# Nanobody substitutions against a Caldithrix zinc-finger protein

A glutamate sits on a helix near the C-terminus of this target, with an arginine, a phenylalanine and a leucine for neighbours. The target is a transcription factor zinc-finger domain-containing protein from an unclassified Caldithrix, possibly just one domain of it, and the binder was a 126-residue nanobody. Every structure and binding effect described here is a computed prediction rather than a measurement.

Target sequence: MICPHCNEPMIVVEYQQTEIDYCFGCQGIWLDQGELELLFQQPEKKLDLSAVTAFDKSKRRCPRCRKKMVKGNFPETTVEVDICRRDGGIWLDQGEILKIAEEHCEEQAFKNIYRFFSELFSDKNEMKEN

Starting nanobody: QVQLVESGGGLVQAGGSLRLSCAASGRTFSEYDFGWFRQAQGKEREFVATITSFLGIKYYTNSVKGRFTISRDDATNTVYLQMNSLKPEDTAIYYCAAKSAESGGPFIGTPDALYWGQGTQVTVSS

The predicted pose of the binder on its target:
């Protein structure tokens, strides 16, 4: 699968039995339908992405179906996300998952997500030094 | 010092399964990230799957998504690669590798490895 921001191949990262697609180059992530709920440890809660507000056309394409996505604010946040309306997947730029989790997760689940994504994001720049 | 010994390779029909094992010796298993890399005939050694020491974060190359599962057992100092739905393109020598858990970034590149096993052949026939 190709990153909708960088056009680079993405890799798979598994956290707590959820496989997500991750762009090493820009640190964005792709979540298939239902995967955000699993990351937030809320598998019974089906997030209705049609409730995304203020959406507009996106220039980014879905990495699965390649149709242009829509963009808008994730519910109860000011975080702008990209959504594939056909496949139900969501694209999050670097760090956006943490901002959403802070508003949508209970304290312990947020702490676990924060540790995971802080480890995932923090060390890449040191490897690319010169 | 870490020594790595792979086992479990062999010949299998397409669609079949194999489980690779990597026995690690040398005391400090918990200080390392581990992974599997593979090298097909005439190609560069490539990242397949890695697993971190602290949080058990698993990374996979896209071509094995949903088919391969990496795991580690700290009680037996062993790393596993469960390979399901094997394809002829998975044919390669599979190497176990270790990276210091304190060095930066996900373990997805061959330059990151401090230690390598000698490899085990996996051959998938059609």
């Amino acid at each position: 699968m190709i990153c909708p921001h960088c056009n680079e191949p993405m890799i798979v990262v598994e956290y707590q039995q959820t496989e997500i697609d991750y762009c090493f180059g820009c640190q964005g992530i792709w979540l298939d339908q239902g995967e955000l709920e699993l990351l937030f440890q809320q598998p019974e809660k089906k997030l209705d992405l049609s409730a995304v507000t203020a959406f507009d056309k996106s220039k980014r394409r879905c990495p699965r179906c390649r149709k242009k996505m829509v963009k808008g604010n994730f519910p109860e946040t000011t975080v702008e996300v990209d959504i594939c309306r056909r496949d139900g997947g969501i694209w999050l730029d670097q760090g956006e998952i943490l901002k959403i989790a802070e508003e949508h997760c209970e304290e312990q689940a947020f702490k676990n997500i924060y540790r995971f994504f802080s480890e995932l994001f923090s060390d890449k720049n040191e490897m690319k030094e010169n | 010092q870490v020594q790595l010994v792979e086992s479990g390779g062999g010949l299998v029909q397409a669609g079949g399964s194999l489980r690779l094992s990597c026995a690690a010796s040398g005391r400090t298993f918990s200080e390392y990230d581990f992974g599997w890399f593979r090298q097909a005939q005439g190609k560069e050694r490539e990242f397949v799957a890695t697993i971190t020491s602290f949080l058990g974060i698993k990374y996979y190359t896209n071509s094995v998504k949903g088919r391969f599962t990496i795991s580690r057992d700290d009680a037996t100092n062993t790393v596993y690669l469960q390979m399901n739905s094997l394809k002829p393109e998975d044919t390669a020598i599979y190497y176990c590798a270790a990276k210091s858990a304190e060095s930066g970034g996900p373990f997805i590149g061959t330059p990151d490895a401090l230690y390598w096993g000698q490899g085990t052949q996996v051959t998938v026939s059609s």

Residues are numbered sequentially along each chain, not by an antibody scheme.

In the starting model, the nanobody's CDR2 residues Leu55 and Ile57 lay against that glutamate, Glu119, and the target helix around it. Binder Lys58 and Tyr60 made backbone hydrogen bonds to Glu14 and Val12 on a target strand, while Pro106 and Ile108 of CDR3 met target Phe24. Each mutant was made from, and compared with, the best design so far, called the template.

## Pro106→Leu

Replacing Pro106 with leucine was predicted to weaken binding. This CDR3 proline had rested on target Phe24 and Lys124, but the mutant gave no reliable pose from which to read new contacts. Proline restricts the backbone as leucine cannot, so the loop may have lost a useful shape. The starting design remained the template.

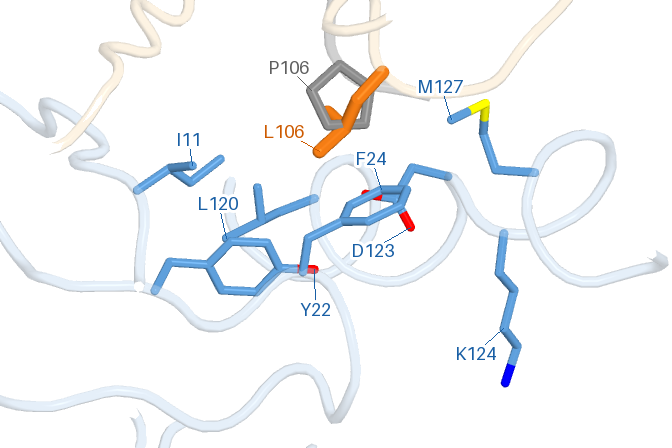
Pro106→Leu near target Phe24, Leu120 and Lys124, with the old side chain in gray, the new one in orange and target residues in blue. Only one of the repeated predictions is pictured each time, with dashes for its possible hydrogen bonds; the text follows the consensus of the predictions, so the two can differ.

## Tyr59→Ala

The Tyr59→Ala mutant outperformed the template in silico. The tyrosine, in CDR2, had contacted target Val13 and Leu120, and alanine kept only Val13. Binder Thr52 now packed against target Glu119 and hydrogen-bonded to it, although binder Asp33 also came near that like charge.

Along the target strands, binder Lys58 and Tyr60 lost their packing on Glu14 and Val12, and binder Lys65 lost its salt bridge to Asp21. Perhaps the ring had been too bulky for CDR2 to settle against the helix. Ala59 was carried forward.

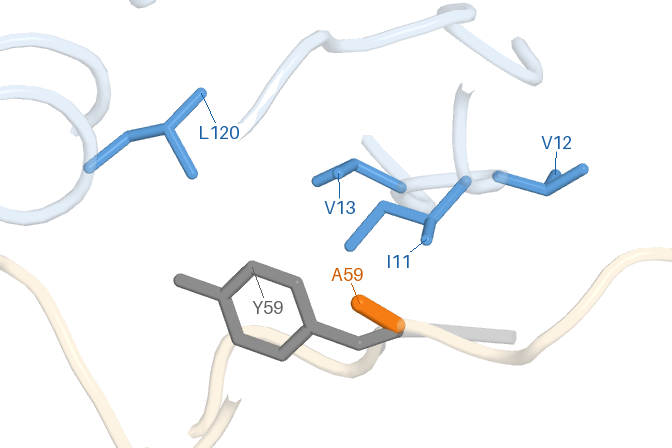
Tyr59→Ala beside target Ile11, Val12, Val13 and Leu120.

## Ser53→Trp

Tryptophan in place of Ser53 left predicted binding about the same. The CDR2 serine had only grazed target Glu119, and the indole found no lasting partner, though binder Pro106 regained contact with target Phe24. This position seemed to tolerate bulk without using it, and serine stayed.

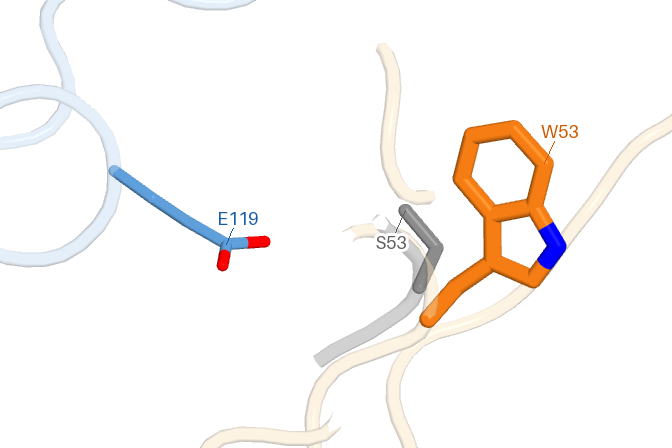
Ser53→Trp shown with target Glu119.

## Phe54→Ser

Phe54→Ser produced a better predicted binder. The CDR2 phenylalanine had bonded to target Glu119 through its backbone, with no packing from its ring. Serine also hydrogen-bonded to Glu119, and binder Asp33 no longer lay close to that carboxylate.

A small hydroxyl-bearing residue suits an acidic neighbour better than an idle hydrophobic ring, and relief of the charge repulsion may have helped too. Ser54 joined Ala59 in the template.

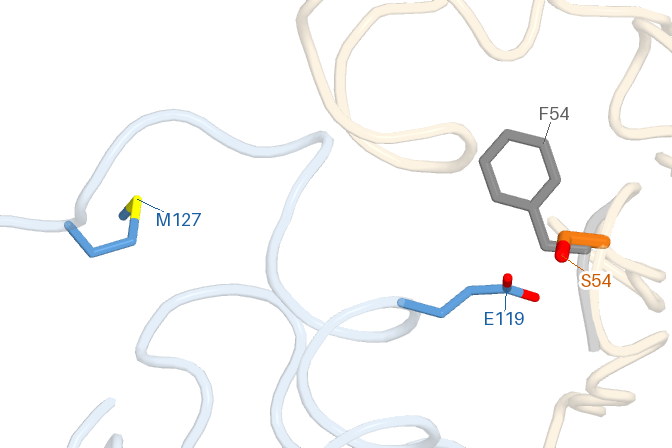
Phe54→Ser with target Glu119 and Met127.

## Ala59→Leu

Enlarging Ala59 to leucine was predicted to strengthen binding. Where alanine had touched target Val13, leucine reached Ile11 and Phe24. Binder Pro106 came to rest on target Leu120, and binder Lys58 recovered its packing on target Glu14 as binder Tyr60 lost its own. Binder Lys65 switched its salt bridge from target Glu19 back to Asp21.

Leucine apparently filled hydrophobic space that alanine left empty, without the width and rigidity of the original tyrosine. The template now carried Ser54 and Leu59.

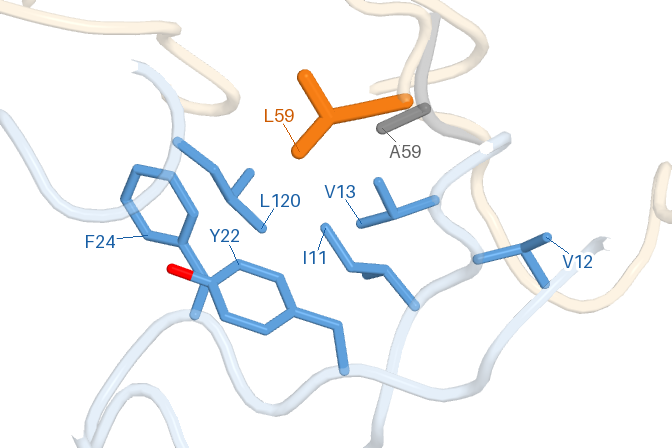
Ala59→Leu among target Ile11, Val13, Tyr22, Phe24 and Leu120.

## Pro106→Arg

With arginine at position 106, the nanobody underperformed the template in silico. Proline's contact with target Leu120 gave way to packing on Phe24 and hydrogen bonds to the target backbone at Leu120 and Ser122. Binder Tyr60 picked up target Val12, but binder Thr52 and the Leu55 backbone both lost their hydrogen bonds to target Glu119.

The new bonds in CDR3 thus seem to have come at the expense of those in CDR2. Proline was retained.

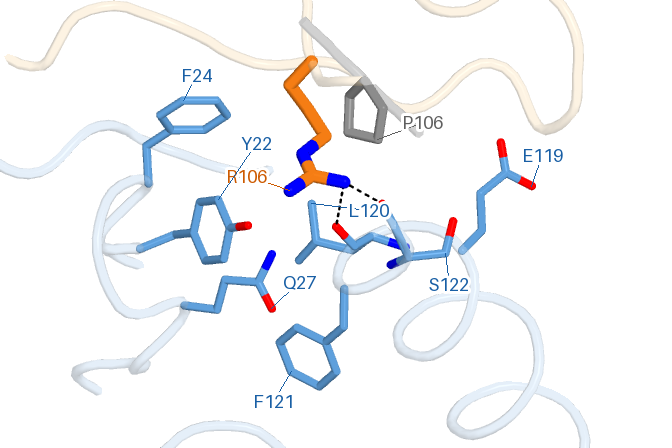
Pro106→Arg near target Phe24, Glu119, Leu120 and Ser122.

## Ile108→Leu

Ile108→Leu made a much poorer predicted binder. Both isomers packed against target Ile11 and Phe24, while nearby binder Pro106 moved from target Leu120 to Phe24. So modest a change in contacts hardly explains the size of the loss. Isoleucine's branch next to the backbone may have fitted the patch more closely or steadied CDR3, and it was kept.

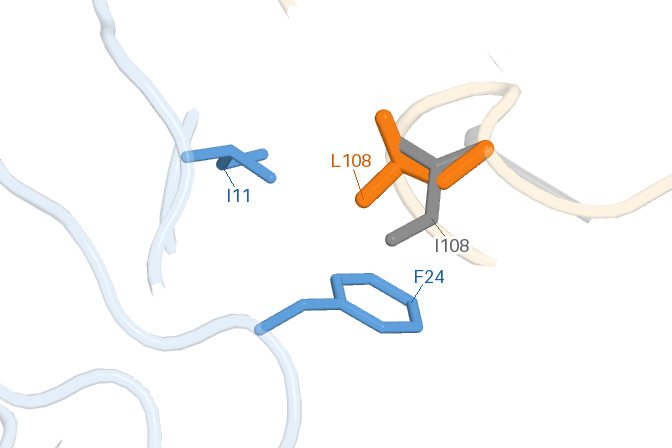
Ile108→Leu against target Ile11 and Phe24.

## Gly104→Leu

Predicted binding weakened sharply when Gly104 became leucine. The CDR3 glycine had just brushed target Ser122 and Lys124, and leucine made no persistent contact. Binder Tyr60 and Pro106 gained packing on target Val12 and Phe24, respectively, but binder Thr52 and Leu55 lost their hydrogen bonds to target Glu119.

Glycine can adopt backbone angles that are costly for other residues, and the loop may have depended on that freedom. The substitution was dropped.

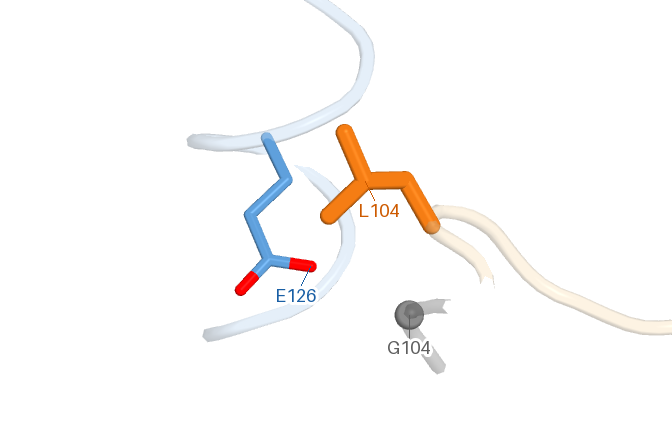
Gly104→Leu with target Glu126, the old binder overlaid on the new pose.

## Gly104→Tyr

The Gly104→Tyr mutant underperformed by a wide margin in silico. Its ring reached target Asp123, binder Asn62 hydrogen-bonded to target Asp21, and binder Tyr60 packed against target Val12. Binder Pro106, however, left target Leu120 for Phe24.

Leucine and tyrosine were both costly whether or not they touched the target, which suggested a constraint of loop shape or space. Gly104 stayed.

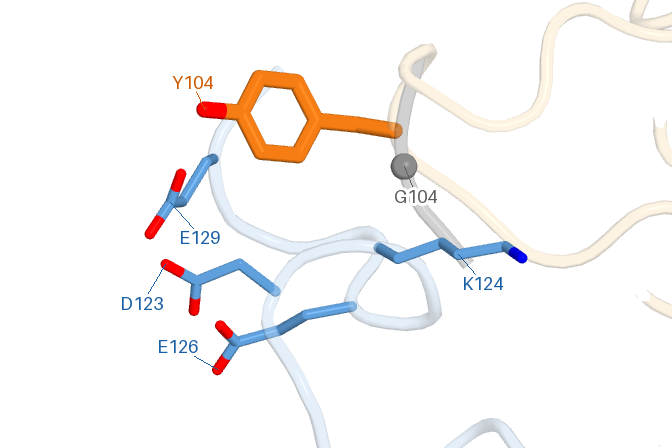
Gly104→Tyr near target Asp123, Lys124 and Glu126, the old binder superposed on the new pose.

## Lys58→Ile

Isoleucine at CDR2 position 58 gave a poorer predicted binder. Like lysine, it packed against target Glu14 and kept the backbone-to-backbone hydrogen bond, so the contacts did not account for the difference. A positive charge beside the glutamate may have been favourable even without a defined salt bridge. The template kept its lysine.

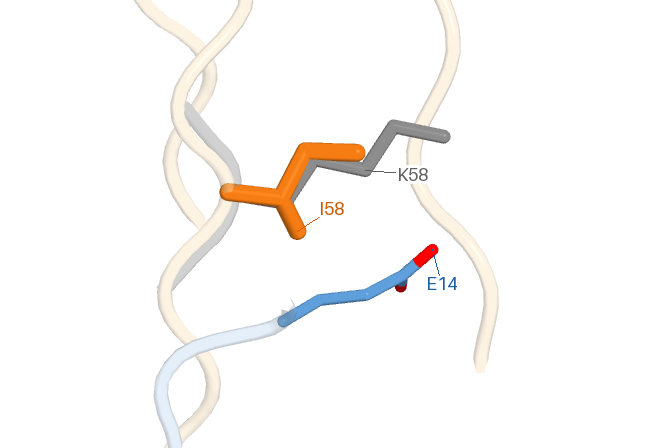
Lys58→Ile beside target Glu14.

## Gly105→Thr

Gly105→Thr was predicted to weaken binding greatly. This CDR3 glycine had made only glancing contact with target Glu119 and Ser122. Threonine packed against target Phe24, and binder Tyr60 gained target Val12, but binder Pro106 came off target Leu120.

A β-branched residue just before a proline has few backbone conformations available, so it probably reshaped the loop. Glycine was retained.

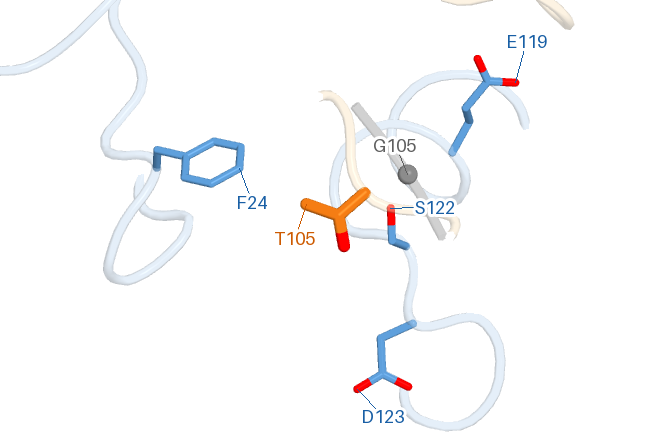
Gly105→Thr with target Phe24, Glu119, Ser122 and Asp123.

## Leu59→Trp

Tryptophan at position 59 yielded a far poorer predicted binder. Leucine had nestled against target Ile11 and Phe24, whereas the mutant could not be placed on the target with confidence. Taken with tyrosine and alanine, this suggested room for a medium aliphatic side chain and too little for a large aromatic one. Leu59 remained.

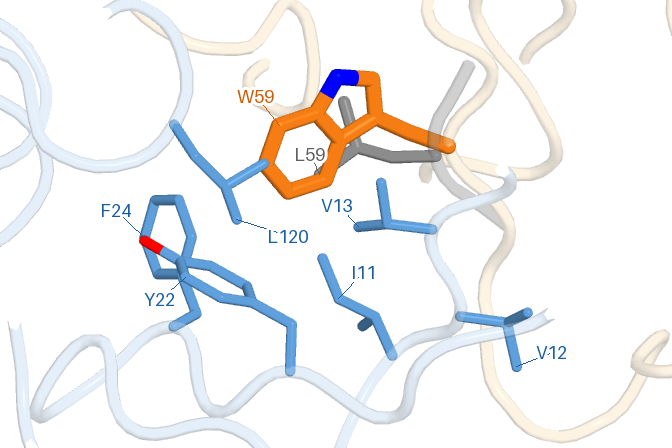
Leu59→Trp among target Ile11, Val13, Tyr22, Phe24 and Leu120.

## Lys58→His

The Lys58→His mutant fell far below the template in silico. No dependable pose emerged, so the fate of the backbone bond and packing with target Glu14 could not be judged. Histidine is shorter than lysine and mostly neutral at physiological pH. As with isoleucine, the loss of a long, flexible, positive side chain was a plausible cause, and Lys58 stayed.

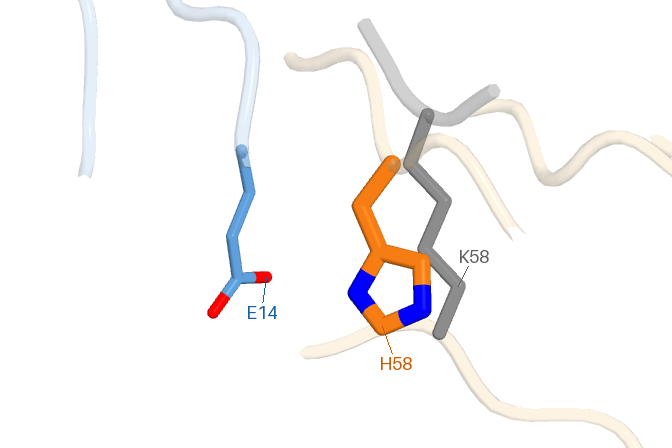
Lys58→His beside target Glu14.

## Ser103→Arg

Ser103→Arg made no appreciable difference to predicted binding. The CDR3 serine had lain at the fringe of the interface, by target Lys124, and arginine formed no stable contact despite the acidic residues in the target's tail. It probably remained in solvent, and the template was unchanged.

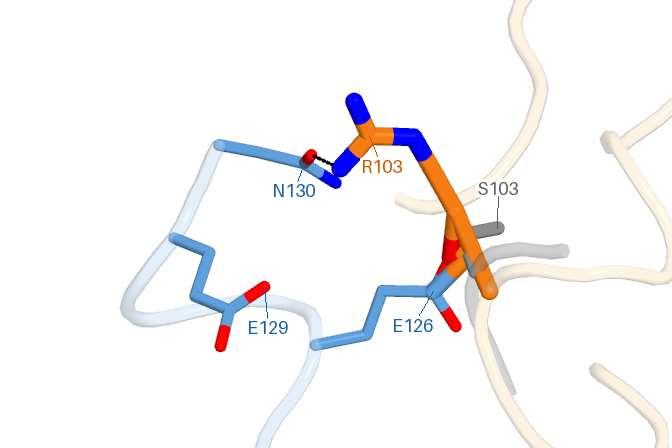
Ser103→Arg with target Glu126, Glu129 and Asn130.

## Pro106→Leu with Ser54 and Leu59

On this template, Pro106→Leu was predicted to weaken binding severely. Leucine kept proline's contact with target Leu120 and added Phe24 and Asn125, while binder Tyr60 gained target Val12. Yet binder Ile57 lost target Leu120, and binder Leu59 lost target Ile11.

The larger side chain appeared to disturb CDR2's hydrophobic fit. Every replacement tried here was consistent with a need for proline's compact, constraining ring, and it was kept.

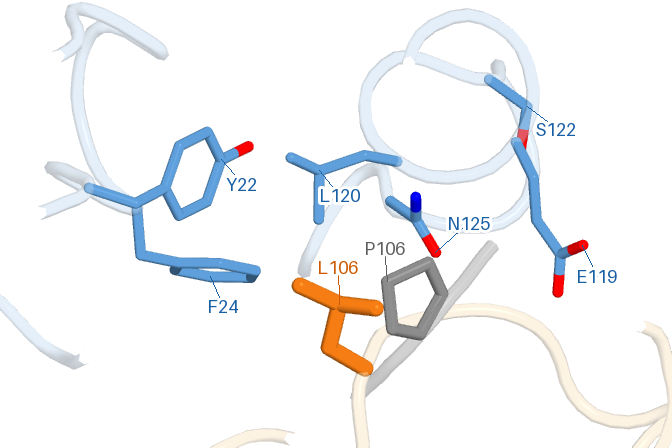
Pro106→Leu near target Phe24, Glu119, Leu120 and Asn125.

## Ile57→Ala

Trimming Ile57 to alanine gave a much poorer predicted binder. The CDR2 isoleucine had spanned target Phe116, Glu119 and Leu120, of which alanine reached only Phe116. Binder Thr52 and Leu55 also lost their hydrogen bonds to target Glu119.

Binder Leu55 and Pro106 gained packing on target Phe116 and Phe24, respectively, and binder Lys65 traded target Asp21 for Glu19, but these shifts did not compensate. Isoleucine probably both covered the helix and positioned CDR2 for hydrogen bonding, and it was retained.

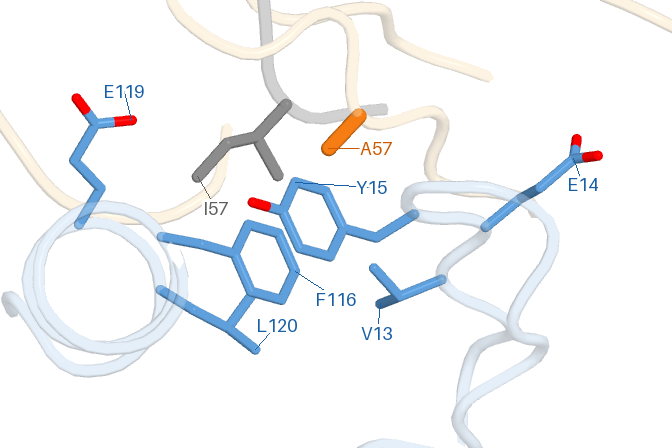
Ile57→Ala with target Val13, Phe116, Glu119 and Leu120.

## The final design

The best design was the template made by Ala59→Leu, which differed from the start by Phe54→Ser and Tyr59→Leu. It was a far better predicted binder than the starting nanobody, and its interface was modelled with confidence.

Final nanobody: QVQLVESGGGLVQAGGSLRLSCAASGRTFSEYDFGWFRQAQGKEREFVATITSSLGIKLYTNSVKGRFTISRDDATNTVYLQMNSLKPEDTAIYYCAAKSAESGGPFIGTPDALYWGQGTQVTVSS

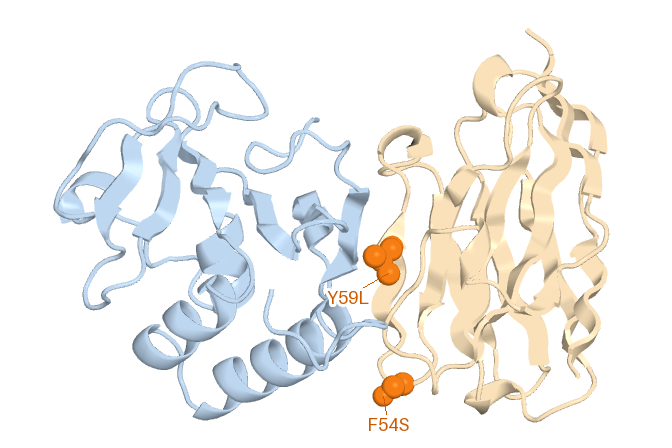
The final complex, with the target in pale blue, the binder in pale orange and the side chains that differ from the start as orange spheres.

## What this target wants from a binder

At the target helix, the predictions favoured small hydroxyl groups and backbone donors around Glu119, supplied by binder Thr52, Ser54 and Leu55. They also favoured a substantial aliphatic side chain, binder Ile57, across Phe116 and Leu120. The target's Ile11–Phe24 patch was best served by leucine at binder position 59 and isoleucine at 108, with framework Phe47 also touching Ile11.

Along the target strand, the favoured design paired the backbones of binder Lys58 and Tyr60 with Glu14 and Val12, and lysine was the preferred side chain at 58. Binder Lys65 formed a salt bridge to target Asp21, though it lay near target Arg64 and was never varied. In CDR3, the predictions favoured keeping Gly104, Gly105 and Pro106, with the proline on target Leu120.

They argued against large aromatics at binder position 59, shrinking Ile57, swapping Ile108 even for its isomer, and adding bulk to the Gly-Gly-Pro segment, where new contacts came with losses elsewhere. The larger residues tried at the peripheral binder positions 53 and 103 brought no predicted benefit.